# Side chains at the interface: a minibinder for DNA polymerase III subunit delta

The binder covers a mostly helical surface of DNA polymerase III subunit delta from Enterobacteriaceae, where leucines lie among charged and polar side chains, many of them acidic. It is an 87-residue minibinder that meets this surface with helix 1, helix 3 and a loop.

Target sequence: MLWPGWSVSEPAAGVIVDRVTPVRQRAGCGARTVTEPLWTARQQLCQALAATLASGDWLALLPILNHEQAAVRLHWLASLLVDAQKRQQGITLVSNPDVWPLLEQLAHSLPAARLQAIAHDVCTCREQLLNVVGVNRELLLTERLLRWEHYLQPGTVSPVSHL

Starting binder: SEAARRRRVRQKAERLARFDLDAIEASGDLETSIQVQSAQLRIAQIAGDEEGIRTAQEFIRALEQGDKEVIPSAFAFVKEQLREILG

Computed backbone of the complex, before any changes:
Amino acid sequence: MLWPGWSVSEPAAGVIVDRVTPVRQRAGCGARTVTEPLWTARQQLCQALAATLASGDWLALLPILNHEQAAVRLHWLASLLVDAQKRQQGITLVSNPDVWPLLEQLAHSLPAARLQAIAHDVCTCREQLLNVVGVNRELLLTERLLRWEHYLQPGTVSPVSHL
Amino acid sequence: SEAARRRRVRQKAERLARFDLDAIEASGDLETSIQVQSAQLRIAQIAGDEEGIRTAQEFIRALEQGDKEVIPSAFAFVKEQLREILG
Repeated sequence: MLWPGWSVSEPAAGVIVDRVTPVRQRAGCGARTVTEPLWTARQQLCQALAATLASGDWLALLPILNHEQAAVRLHWLASLLVDAQKRQQGITLVSNPDVWPLLEQLAHSLPAARLQAIAHDVCTCREQLLNVVGVNRELLLTERLLRWEHYLQPGTVSPVSHL
Repeated sequence: SEAARRRRVRQKAERLARFDLDAIEASGDLETSIQVQSAQLRIAQIAGDEEGIRTAQEFIRALEQGDKEVIPSAFAFVKEQLREILG
């Protein structure tokens, strides 16, 4: 468990997924475990990212990323983008093999230089959230999603140095 | 299409306008002020508004240099741009 309020690991992250308390049916309390919200959130991020690639609307990721566990969610996003970079290089050993179709979609939808710049910027955004005291999380995420959306508009030059 | 771009620009402007811009301005915080200007810059870029892009970049540069005296003008610019987009 890497976050407050969690005594459990996450299946998507592997590091934070562990044998949490009993199955979802355990206490008749709705069949939830401590890890279920995190598994659902990763699934939602993957689904929203696939939709974002089709629509071009990166701000649609804001409700998923703007969460008290934003650093974890940005880590998932970064790992997906890095995996897509690996796929563009023909590398088959990836961190997220369970969402291979999404990795292929990312790899084919995003030019290599732009994918690299955004992957780096996602990591930088995560570091700002973790290290900058008093950062306005929602505002930071809003600006970054708008930046990534603009950066991927057709006809824009790949401005790695501008990020 | 042009209509689709205007709809996207309006949608982004609506999102930025939900922040309490007066409270952020009053705080005098340079980093948060830069974040607001940067979000406005991205909206101007999506809109293709070359003058708005240049103006936002000028405010960002001044704020990055620590010039807190531009904060009122920078926020007046953002509020005016949002008003023009949102009607």

Every structure and binding outcome described here is computed, and none is measured. Each variant adds a mutation to the incumbent, the best design so far, and is compared with it.

## A47Q

Q: Should A47Q be avoided?

A: No, it is predicted to improve binding, and this variant becomes the incumbent. Neither Ala47 nor Gln47, in binder helix 3, makes steady contact with the target. Elsewhere, binder Thr32, Gln35 and Arg42 gain packing against target Leu139, Glu143 and His150 respectively, while other contacts lapse, including Arg42's salt bridge to Glu143. The benefit may be indirect; the contacts do not settle its cause.

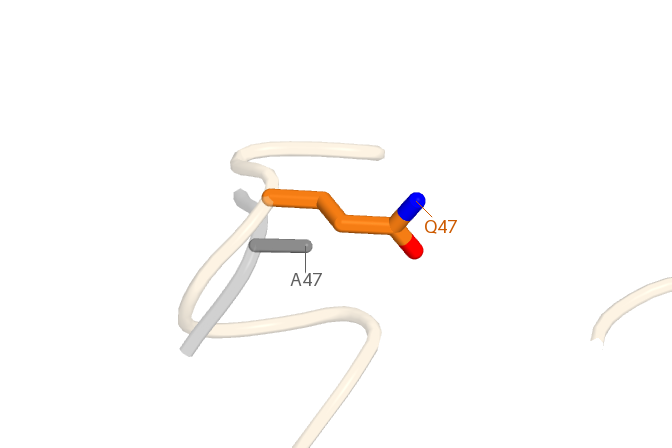
A47Q, with the old side chain gray and the new one orange; target residues, otherwise blue, are too distant to be drawn. Here and below, any dashes link polar atoms that lie close in one sampled model; the description keeps to bonds found in a majority of the models.

## R8Y

Q: If the incumbent acquires R8Y, which way does binding move?

A: Sharply downward, according to the prediction. Arg8 in binder helix 1 forms a salt bridge with target Glu149, whereas the tyrosine variant cannot be placed reliably on the target. A bulky, uncharged ring may fit poorly beside this acidic residue.

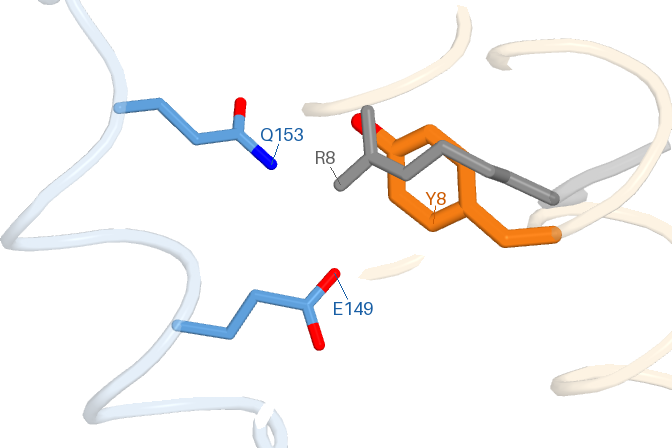
R8Y laid onto the earlier design's pose, with target Glu149 and Gln153.

## A39G

Q: What is the verdict on A39G: a help, a hindrance or neither?

A: A large predicted hindrance. Ala39 in binder helix 3 only grazes target Glu143 and Leu146, yet with glycine no dependable binding arrangement emerges. Glycine removes the methyl group and makes the backbone more flexible, which may unsettle this interface helix.

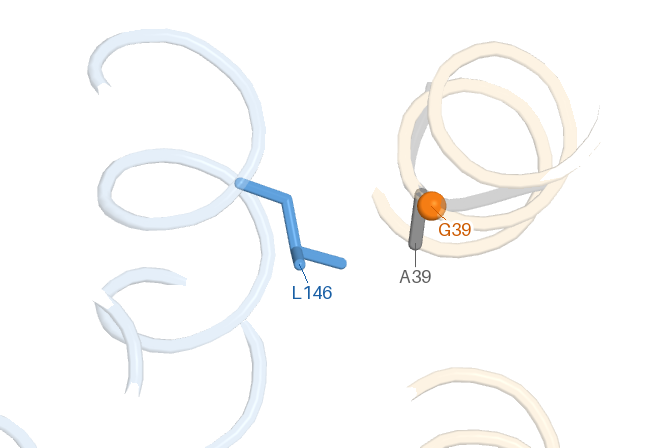
A39G laid onto the earlier design's pose, with target Leu146.

## Q35L

Q: Suppose Q35L is introduced. What happens to binding?

A: It is expected to weaken greatly. Gln35 in binder helix 3 rests against target Leu139, Leu140 and Glu143. With leucine the binder shifts, and the new side chain only brushes target Glu143, Leu146 and Arg147. Binder Arg15 also loses its salt bridge to target Glu138. Glutamine's polar tip may suit this boundary between leucines and an acid better than pure hydrocarbon does.

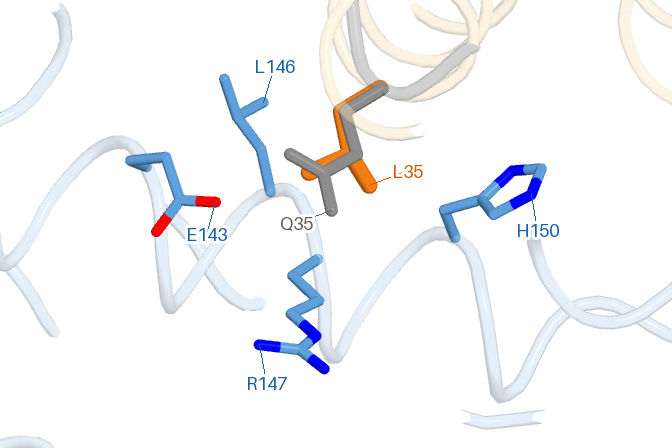
Q35L, with the old binder laid onto the new pose beside target Glu143, Leu146, Arg147 and His150.

## R8K

Q: How does binding shift, if at all, with R8K?

A: Predicted binding hardly shifts, and the incumbent keeps Arg8. Lysine preserves the positive charge in helix 1 but has no steady target contact, so the salt bridge to target Glu149 appears dispensable. The trouble with tyrosine therefore probably goes beyond losing that bridge.

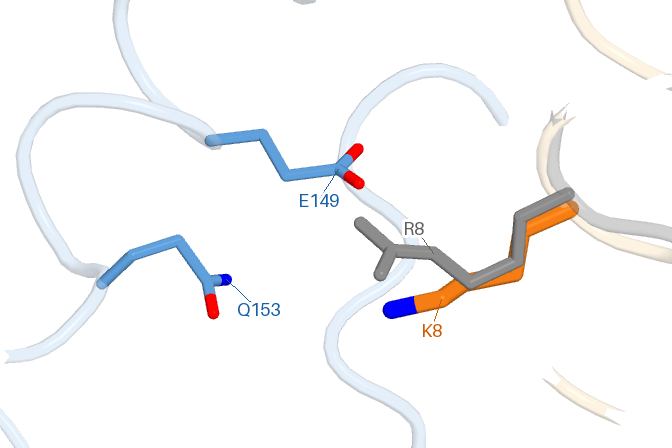
R8K beside target Glu149 and Gln153.

## S38G

Q: Is the S38G variant expected to keep, gain or lose binding?

A: It is expected to keep it, and Ser38 stays. This serine in binder helix 3 lies against target Glu143, which glycine scarcely reaches. Binder Gln35 also loses its contact with that glutamate, suggesting that neither contact contributes much.

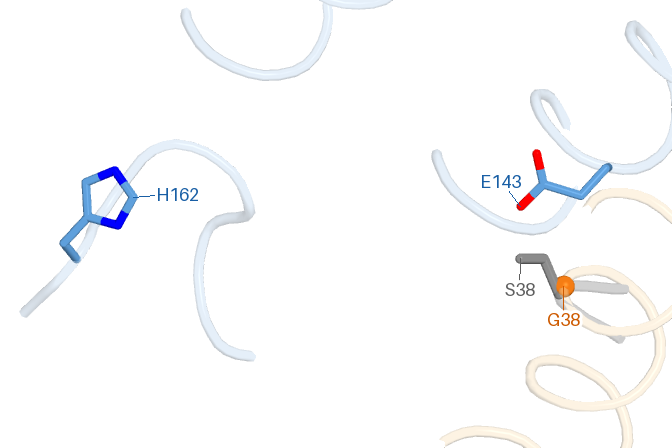
S38G beside target Glu143 and His162.

## K12F

Q: Is K12F a mutation to avoid?

A: Yes, computed binding drops steeply. Lys12 in binder helix 1 forms salt bridges with target Asp57 and Glu149 while leaning on Leu146. Phenylalanine contacts target Leu59 and Leu146 but cannot pair with either acid. New polar contacts elsewhere, including a bridge from binder Arg8 to target Asp57, apparently fail to offset the lost charge and other lost contacts.

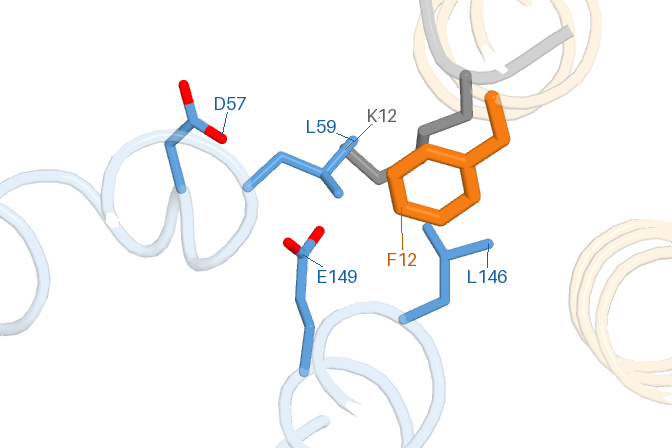
K12F among target Asp57, Leu59, Leu146 and Glu149.

## I53A

Q: Were the incumbent to acquire I53A, in which direction would binding move?

A: Downward, as modelled. Position 53 in binder helix 4 has no lasting target contact with either side chain. Binder Glu31 gains a hydrogen bond to target Gln128, and binder Arg8 loses its bridge to target Glu149, but these changes do not readily explain the decline. The smaller alanine might support the binder's own fold less well.

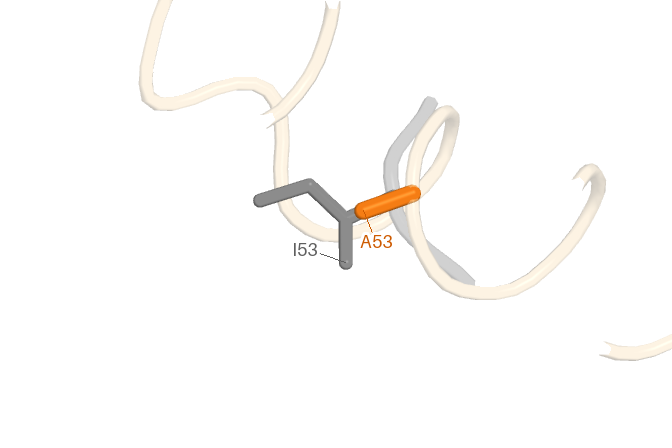
I53A, with no target residue near enough to draw.

## F19Y

Q: Does F19Y help binding, hinder it or do neither?

A: It hinders binding severely in the prediction. Phe19, in a binder loop, nestles against target Glu138, Leu139 and Thr142. With tyrosine, the binder's placement becomes uncertain. The only addition is a hydroxyl, which may lack room or a hydrogen-bonding partner here.

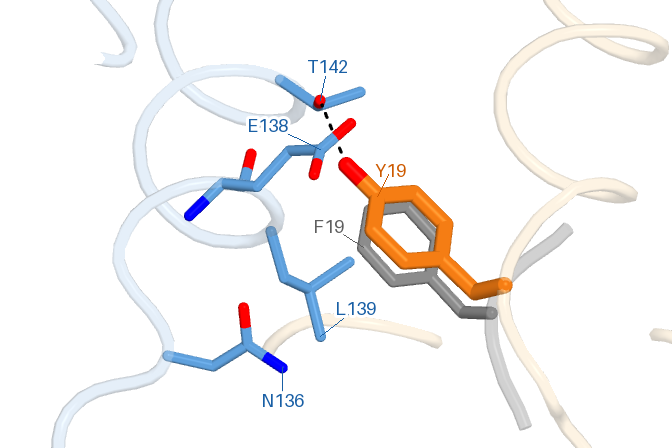
F19Y beside target Asn136, Glu138, Leu139 and Thr142.

## R15E

Q: Suppose the binder carries R15E. What becomes of its binding?

A: It is predicted to become much weaker. Arg15 in binder helix 1 forms a salt bridge with target Glu138 and lies along Leu59 and Leu62. Glutamate retains only the Leu59 contact, although binder Gln11 gains a hydrogen bond to target Asp57. Repulsion between the new negative charge and target Glu138 is a plausible cause.

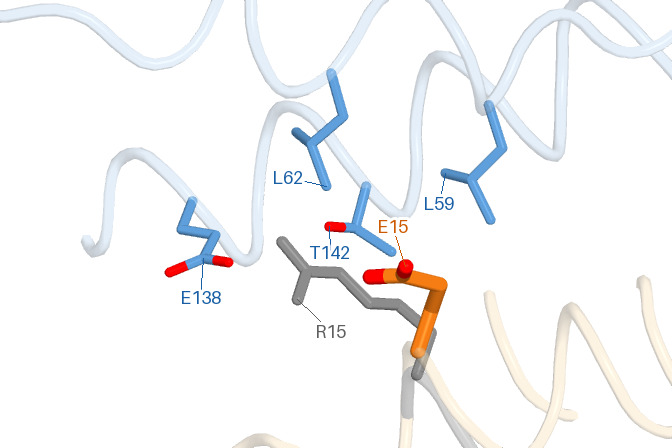
R15E among target Leu59, Leu62, Glu138 and Thr142.

## A39I

Q: Can you tell how binding shifts, if at all, with A39I?

A: Predicted binding shifts upward, and A47Q/A39I becomes the incumbent. Where alanine only skims the target, Ile39 in binder helix 3 fits against target Thr142, Glu143 and Leu146. The larger hydrophobic side chain probably fills spare space, outweighing the loss of binder Lys12's bridge to target Asp57.

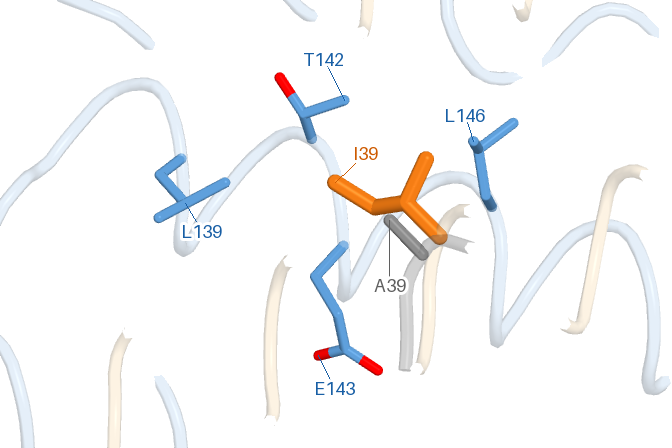
A39I beside target Leu139, Thr142, Glu143 and Leu146.

## R15V

Q: Should we expect R15V to keep, gain or lose binding?

A: It is predicted to keep it, and the incumbent stands. Arg15 in binder helix 1 now contacts target Leu62 and bridges to Glu138, while valine makes only glancing contact with target Leu59, Leu62 and Thr142. The bridge seems optional, at least with Ile39 present, which fits the idea that R15E suffers from its negative charge.

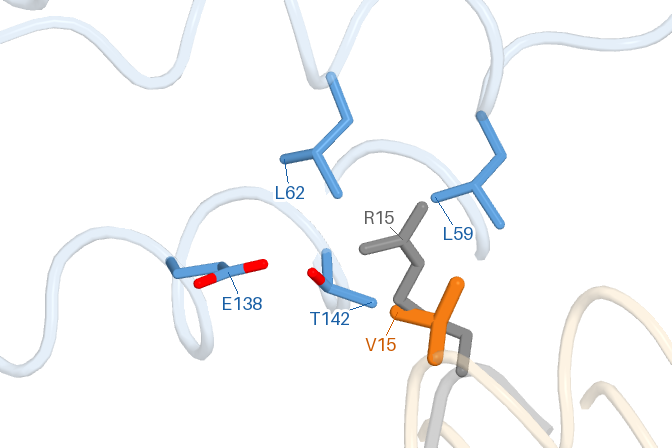
R15V among target Leu59, Leu62, Glu138 and Thr142.

## Q45Y

Q: Should Q45Y be avoided?

A: Not necessarily; it is neutral in the prediction, though not carried forward. Gln45 in binder helix 3 both touches target His150 and hydrogen-bonds to it. Tyrosine retains only the packing, so either the hydrogen bond adds little or the ring compensates for it.

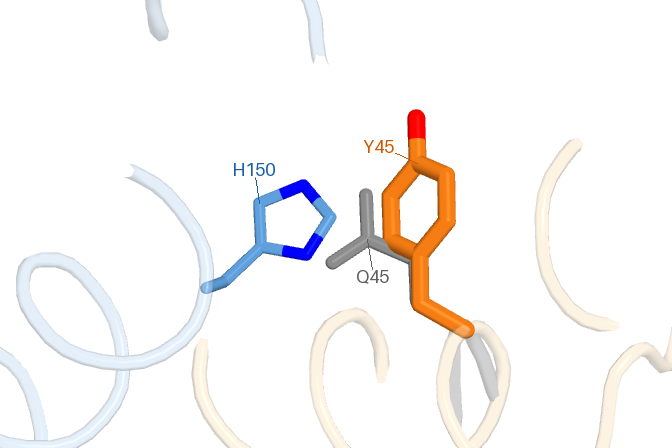
Q45Y beside target His150.

## K12R

Q: If the incumbent takes on K12R, where does binding go?

A: Probably nowhere; computed binding stays level and Lys12 remains. This helix 1 lysine contacts target Leu146 and bridges to Glu149. Arginine keeps both interactions, adding a bridge to target Asp57 and packing against Leu59. These extras bring no clear gain, suggesting that either long, positive side chain suffices.

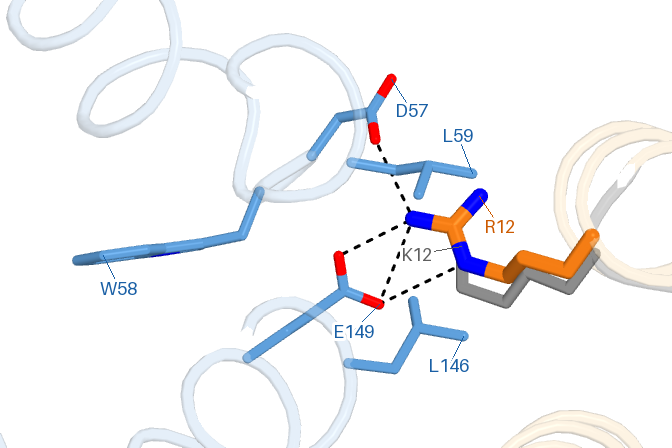
K12R among target Asp57, Trp58, Leu59, Leu146 and Glu149.

## F19N

Q: How would you judge F19N: a help, a hindrance or neither?

A: A major hindrance to modelled binding. The binder loop loses its hold on target Glu138, Leu139 and Thr142, asparagine finds no steady partner, and the binder sits differently on the target. A small polar amide seems unable to replace the ring's broad nonpolar surface.

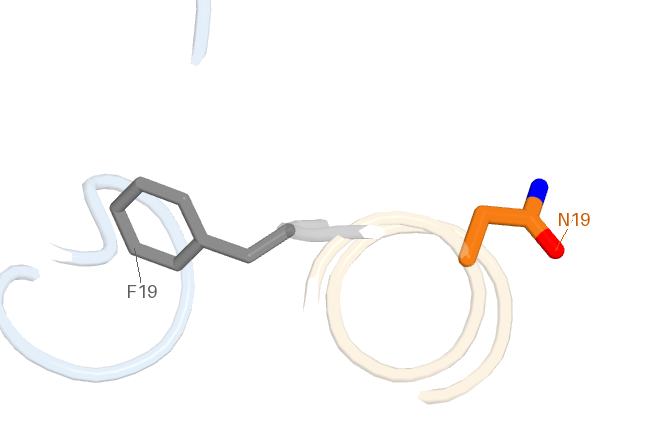
F19N, with the old binder laid onto the new pose and no target residue close enough to draw.

## F19G

Q: Suppose F19G is introduced. How does binding respond?

A: It is expected to fall a long way. Glycine leaves the loop without the ring's contacts to target Glu138, Leu139 and Thr142, and binder Thr32 and Val36 also lose touch with Leu139. Binder Ile39 now reaches that leucine, and binder Lys12 and Arg42 regain salt bridges, but these apparently cannot replace the ring.

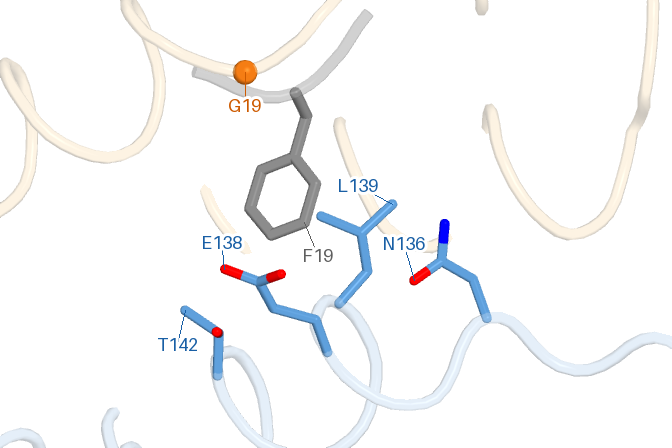
F19G beside target Asn136, Glu138, Leu139 and Thr142.

## What this target wants from a binder

The best design is A47Q/A39I, which ranks far above the start in predicted binding and has a confidently modelled interface.

Final binder: SEAARRRRVRQKAERLARFDLDAIEASGDLETSIQVQSIQLRIAQIQGDEEGIRTAQEFIRALEQGDKEVIPSAFAFVKEQLREILG

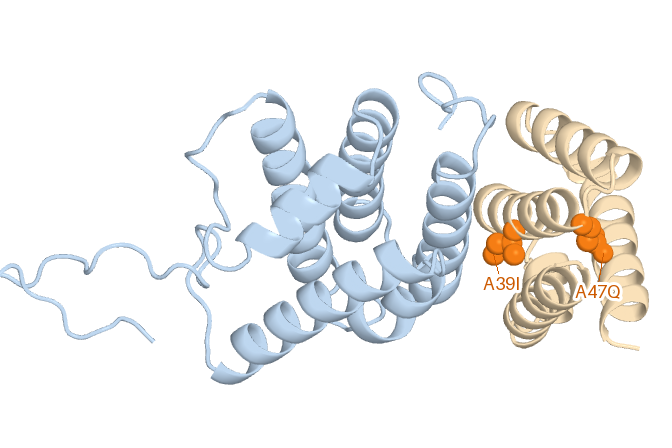
The whole final complex, with the target pale blue, the binder pale orange and the A47Q/A39I side chains as orange spheres.

The predictions favor a binder that covers the target helix bearing Leu139, Thr142 and Leu146 with closely fitting nonpolar groups. Binder position 19 prefers phenylalanine to every replacement tried, and position 39 prefers isoleucine to alanine, with glycine far behind. Beside them, polar Gln35 spans target Leu139, Leu140 and Glu143, while binder Thr32, Val36 and Arg42 add packing whose importance is untested.

Near target Glu149, the predictions favor lysine or arginine at binder positions 8 and 12. Individual polar contacts seem less important, since R8K, R15V and Q45Y each give one up with little change. Away from the interface, binder Gln47 and Ile53 both fare better than alanine.

The predictions argue against the aromatic replacements tried at binder positions 8 and 12, glutamate at 15, leucine at 35, glycine at 39, and either removing or hydroxylating the ring of Phe19.